# Side-chain swaps in a minibinder against 5-hydroxyisourate hydrolase

The target was 5-hydroxyisourate hydrolase from Neognathae birds, possibly a single domain of the protein. Its binding site spanned strands and loops, mixing leucines and a tyrosine with polar and charged residues.

Target sequence: MAEVGKGTLTTHVLNTATGLPAAGLAVRLAQLQEPGPQWTELAQRHTDADGRCQSLLAPEQAKAGTYKLHFETAEYWQGLGHTSFYPFVEVIFIITDPTQKLHVPLLISPYSYTTYRGS

Starting 94-residue minibinder: SFYFQLERGVYMKVEMLRKSKDRYEFRAARVDKDGNLLSKEVRVEARREGNILYLELFADGKVKKVEVEASNLSERELAALVAMASDDFLDELQ

All structures and binding outcomes here were computed predictions, with no affinity measurements behind them.

At the start, the binder's first strand lay against target L14, G19, L20, P21 and D50. Its helix reached target H12, L14, T16, R52, L107, Y116 and S119, and its sixth strand also met the last two. Each mutant was made from, and compared with, the best design so far, called the current lead.

## 1. F4->M and R76->L

Swapping F4->M in the first strand and R76->L in the helix gave a large predicted loss. F4 had rested against target L14 and G19, and R76 had hydrogen-bonded to the backbone of target T16. The mutant could not be placed reliably on the target, so neither swap could be singled out.

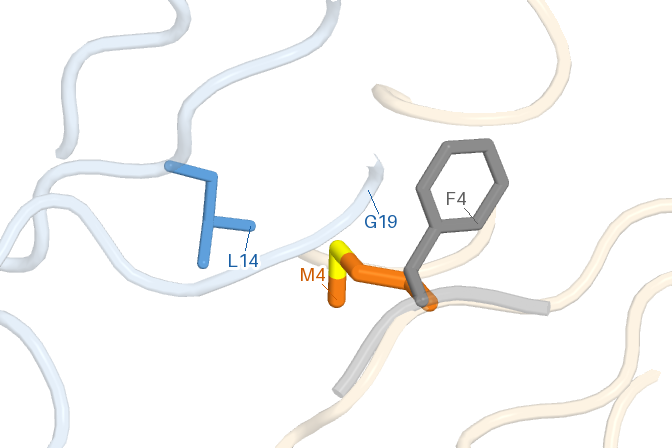
The F4->M swap beside target L14 and G19, with the old side chain gray, the new one orange and target residues blue. Throughout, dashed lines are the polar contacts of just the one model drawn; the text counts only contacts that most of the models share.

## 2. F4->Y

F4->Y left predicted binding essentially unchanged. Tyrosine covered target L14 and G19 as phenylalanine had, suggesting that either aromatic ring suited this patch. Binder R76 added a hydrogen bond to the backbone of target A17, without evident benefit.

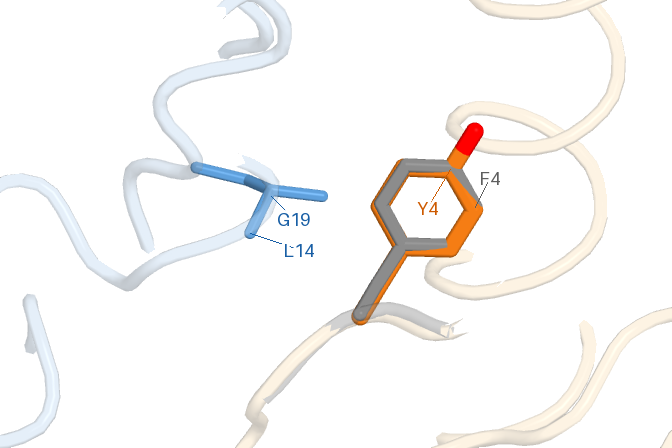
F4->Y beside target L14 and G19.

## 3. V66->M and R76->S

Pairing V66->M in the sixth strand with R76->S made no appreciable predicted difference. Methionine preserved the contact with target Y116, while serine gave up the bond to target T16. That bond therefore seemed dispensable, unless the methionine compensated for it.

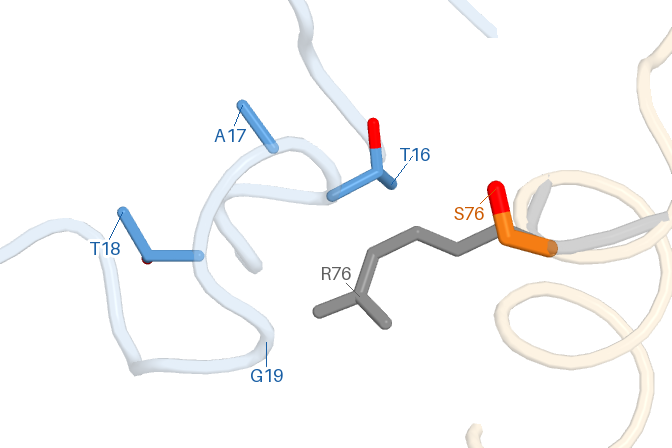
R76->S with target T16, A17, T18 and G19.

## 4. F4->L

A large predicted loss followed F4->L. Leucine still met target L14 but no longer G19, and binder K64 lost its hydrogen bond to target S119. Glycine leaves the backbone exposed, and a flat ring probably covered it better than a branched side chain.

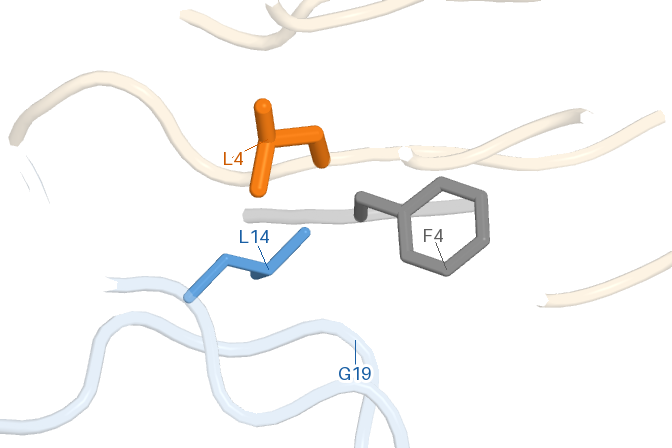
F4->L beside target L14 and G19.

## 5. Q5->S

The first-strand swap Q5->S produced a predicted loss. The backbone hydrogen bond to target G19 and the contact with L20 survived, but serine fell short of target P21. That reduced coverage may have been responsible, although contacts also shifted elsewhere. The starting design remained the current lead.

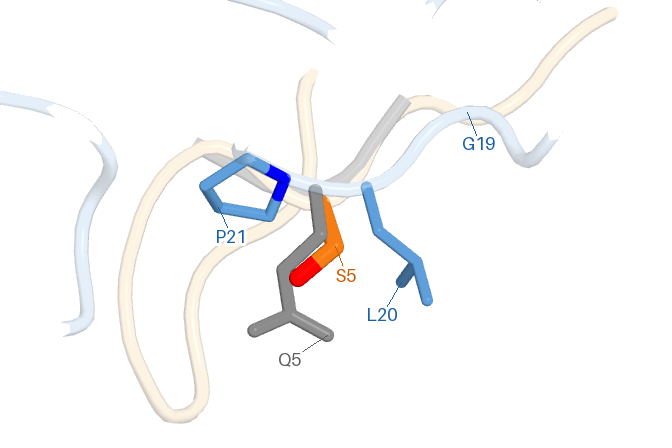
Q5->S with target G19, L20 and P21.

## 6. E7->S

E7->S, further along that strand, brought a predicted gain and became the current lead. Glutamate had pressed its negative charge close to target D50, whereas neutral serine only grazed target D50 and R52, plausibly relieving repulsion. The backbone of binder R8 now hydrogen-bonded to D50. Binder L6 and M84 also gained contacts with target H12 and P105, respectively, while binder L81 parted from target L107.

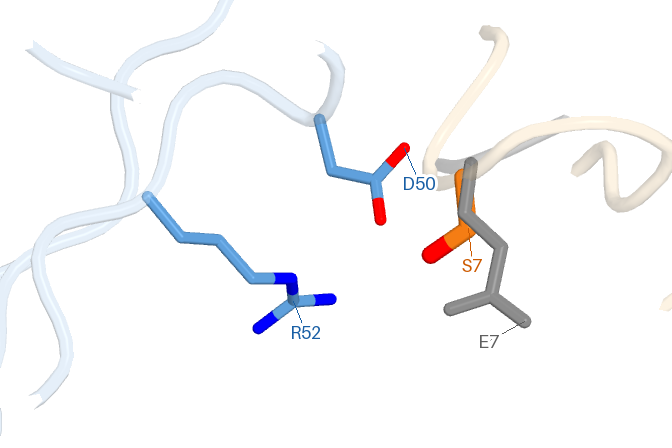
E7->S near target D50 and R52.

## 7. E67->D

The prediction held level with E67->D. This sixth-strand glutamate had only brushed target Y116, and aspartate made no persistent contact. Binder L81 regained target L107, but the swap was not kept.

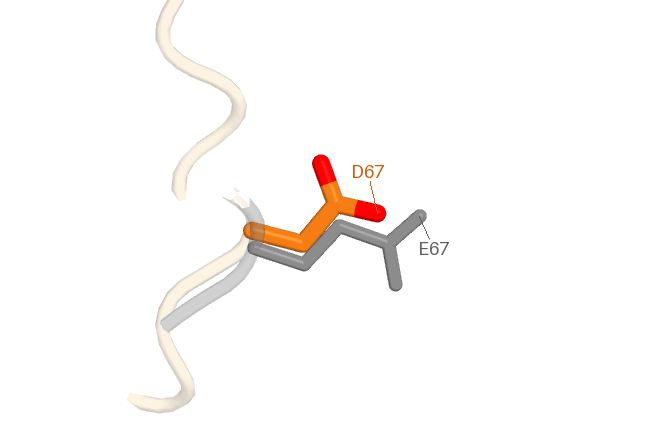
E67->D, with no target residue near enough to draw.

## 8. L6->M and A85->I

Together, L6->M and A85->I yielded a predicted gain, and both entered the current lead. On the first strand, position 6 moved its contact from target H12 to L14. On the helix, isoleucine lay against target Y116, replacing alanine's backbone hydrogen bond to it. Binder L81 recovered target L107, while binder V66 and M84 lost target Y116 and P105, respectively. Better hydrophobic packing was a plausible cause, though neither swap was tested alone.

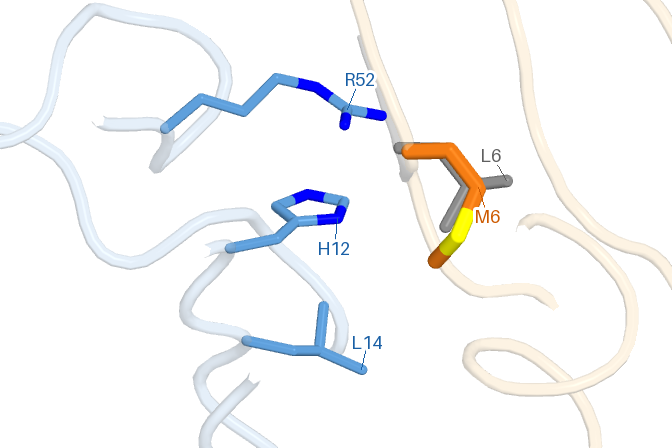
L6->M with target H12, L14 and R52.

## 9. E15->R

Reversing a second-strand charge with E15->R gave neither a predicted gain nor a loss. Neither side chain engaged the target consistently, which probably explained the indifference.

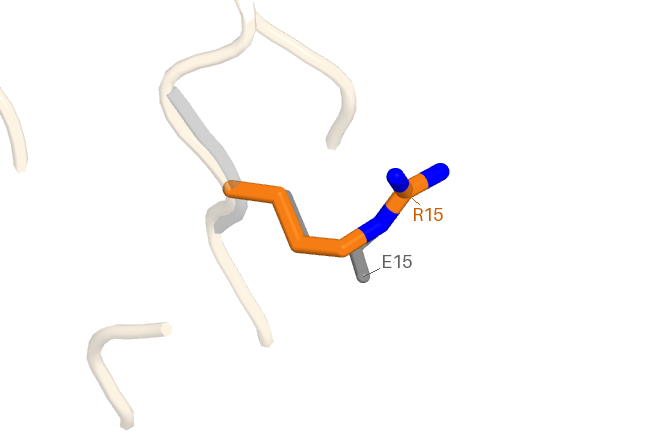
E15->R, with no target residue within drawing range.

## 10. V68->D and E92->Y

The mutant carrying V68->D and E92->Y suffered a large predicted loss. Sixth-strand V68 had leaned on target Y116, but aspartate merely skimmed target T114 and T115. Binder positions 92 and 64 both lost their hydrogen bonds to target S119. Placing a charge at a hydrophobic contact was probably costly, though its share could not be separated.

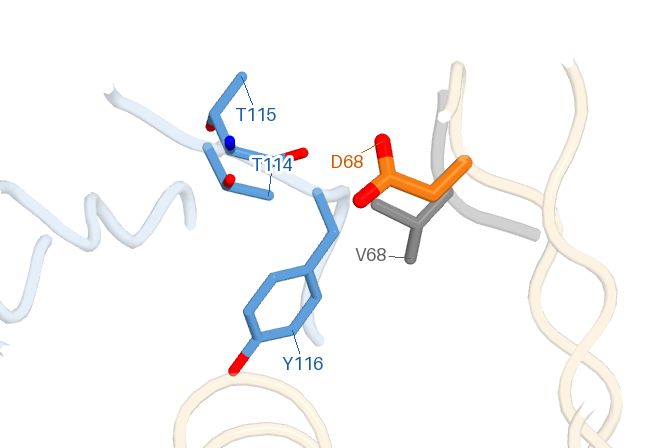
V68->D with target T114, T115 and Y116.

## 11. S7->D and L81->P

S7->D with L81->P caused a large predicted loss. Aspartate formed a salt bridge with target R52 but returned negative charge to the vicinity of target D50. Proline kept leucine's contact with target L107, lost Y116 and may have strained the helix. Either swap could have been harmful.

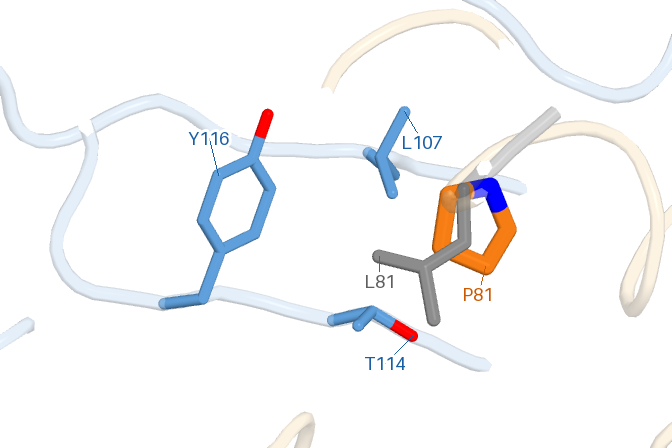
L81->P with target L107, T114 and Y116.

## 12. R8->A and E92->L

Predicted binding was about the same after R8->A and E92->L. Loop residue 8 lost its backbone hydrogen bond to target D50, and leucine touched target S119 where glutamate had hydrogen-bonded. Neither bond appeared essential.

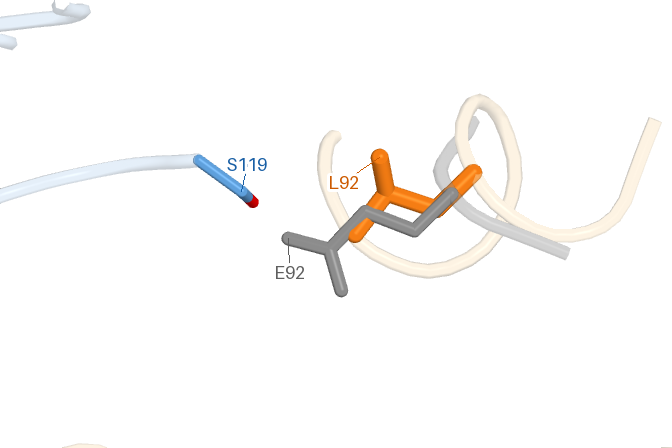
E92->L beside target S119.

## 13. K64->T and D88->E

A predicted gain came from K64->T with D88->E, and both were carried forward. Threonine gave up lysine's hydrogen bond to target S119. On the helix, D88 had made only glancing contacts, whereas E88 settled against target H103 and Y116 and hydrogen-bonded to Y116 and the S119 backbone. Glutamate's extra methylene probably supplied the reach, although the pairing left the credit uncertain.

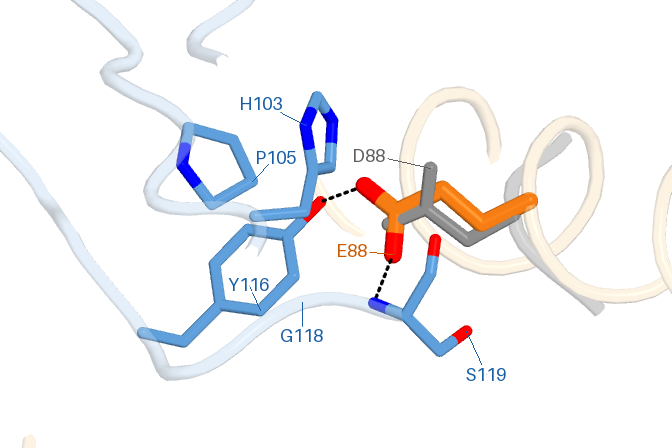
D88->E with target H103, P105, Y116, G118 and S119.

## 14. D87->E and E88->R

The adjacent helix swaps D87->E and E88->R led to a predicted loss. Position 87 retained its salt bridge with target R52. Arginine at 88 kept only target H103, losing the bonds to Y116 and S119, which made it the likelier cause. Binder R8 also lost its bond to target D50.

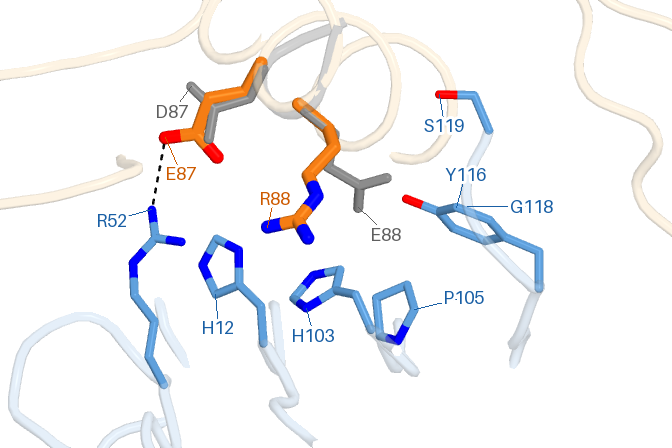
D87->E and E88->R with target residues including R52, H103, Y116 and S119.

## 15. L73->G and A80->F

Combining L73->G and A80->F resulted in a large predicted loss. Helix residue A80 had touched target T16; phenylalanine spread onto target L14, N15, G19 and L107 as well. Binder F4 lost L14 and G19, and binder L81 lost L107, suggesting that the new ring displaced useful contacts. Loop residue L73 had scarcely reached target T114, but glycine there might have loosened the fold.

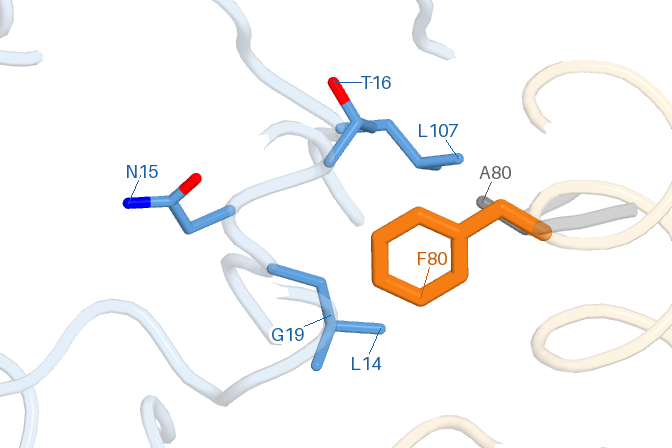
A80->F with target L14, N15, T16, G19 and L107.

## 16. A70->N and L81->R

A70->N with L81->R registered a predicted loss. Loop position 70 gave up only a faint contact with target T114. Arginine at 81 hydrogen-bonded to T114 but abandoned target L107 and Y116, probably a poor exchange for leucine's hydrophobic fit.

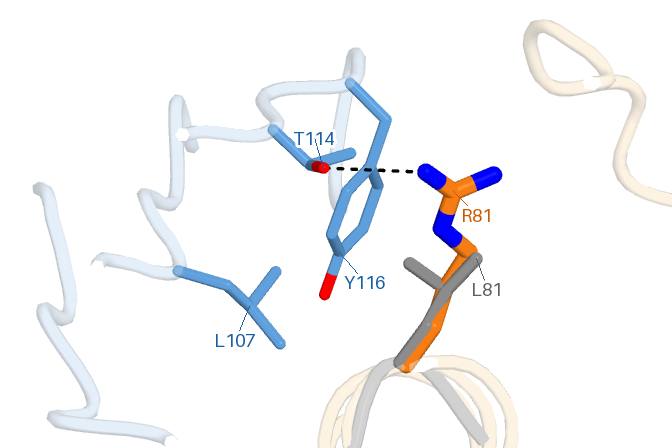
L81->R with target L107, T114 and Y116.

## 17. R48->Q and A80->G

R48->Q and A80->G were jointly neutral in the prediction. Fourth-strand position 48 had no lasting target contact in either form. Glycine at 80 lost target T16 and only grazed L14 and L107, so alanine's contact seemed to contribute little.

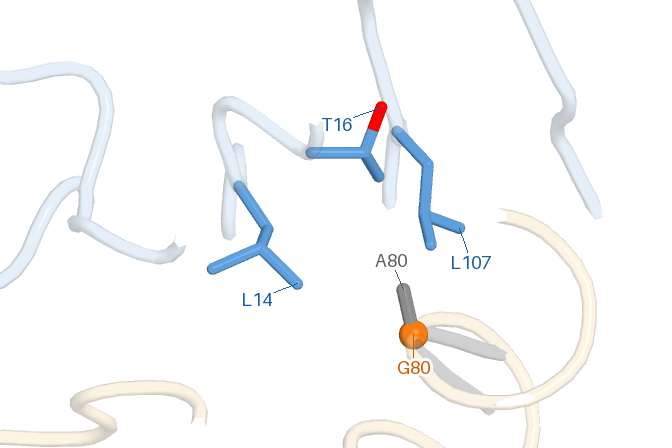
A80->G with target L14, T16 and L107.

## 18. Y3->W and R8->A

No clear predicted change accompanied Y3->W and R8->A. Both rings at first-strand position 3 hardly reached target G19. Alanine at 8 again lost the backbone bond to target D50 at no evident cost.

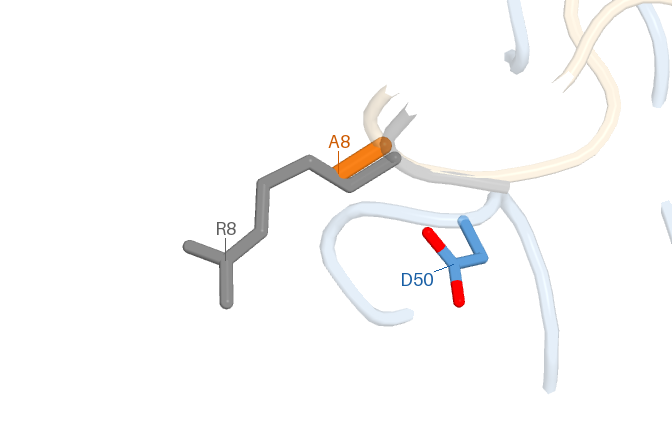
R8->A beside target D50.

## 19. L81->W

L81->W alone incurred a large predicted loss. Tryptophan kept target L107 and Y116, added P105, T114 and T115, and hydrogen-bonded to T114. Despite further new contacts nearby, binder A80 left target T16, and binder E88 no longer lay against Y116. The bulky ring may have disturbed the seating of the helix.

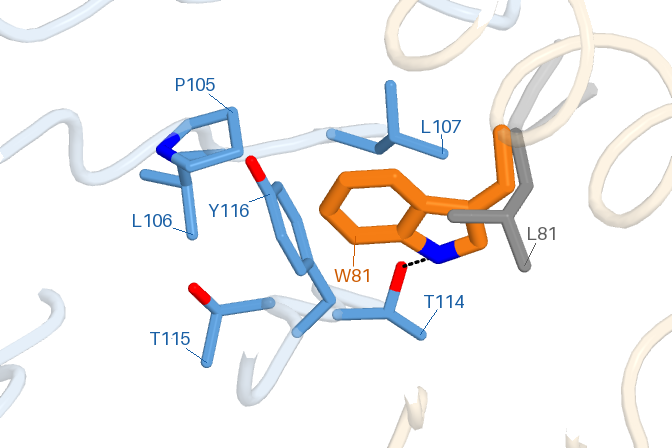
L81->W with target P105, L106, L107, T114, T115 and Y116.

## The resulting design and what the predictions favored

The best design overall was mutant 13, carrying L6->M, E7->S, K64->T, A85->I and D88->E. It showed a large predicted gain over the start, with a confidently modelled interface.

Final sequence: SFYFQMSRGVYMKVEMLRKSKDRYEFRAARVDKDGNLLSKEVRVEARREGNILYLELFADGKVTKVEVEASNLSERELAALVAMISDEFLDELQ

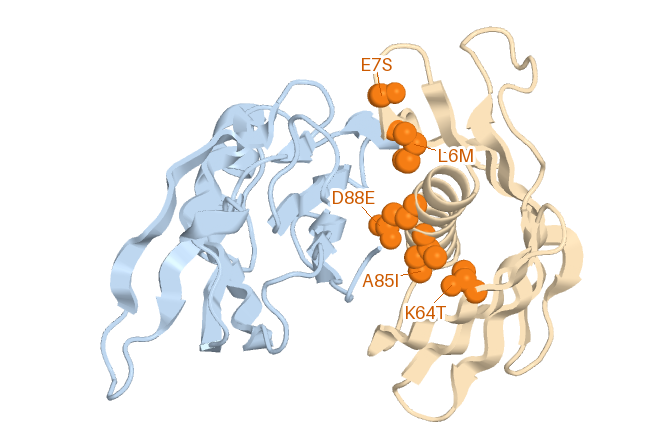
The final complex, with the target pale blue, the binder pale orange and side chains that differ from the start as orange spheres.

On the binder's first strand, the predictions favored an aromatic ring at 4 over target L14 and G19, glutamine rather than serine at 5 along target L20 and P21, and a small neutral residue at 7 beside target D50. Methionine at 6 and isoleucine at helix position 85 were favored as a pair.

Around target L14, L107 and Y116, the preferred surface was hydrophobic, built from binder V68, L81, M84 and I85. At its edge, binder D87 paired with target R52, and glutamate at 88, introduced with T64, reached target Y116 and S119. Binder positions 8, 76 and 92 could give up their hydrogen bonds with little predicted effect.

The predictions argued against leucine at 4, negative charge at 7 and tryptophan at 81. Paired swaps warned, less conclusively, against aspartate at 68, bulk at 80, proline or arginine at 81, and arginine at 88. Overall, they favored side chains that fitted their patch of the target without displacing their neighbors.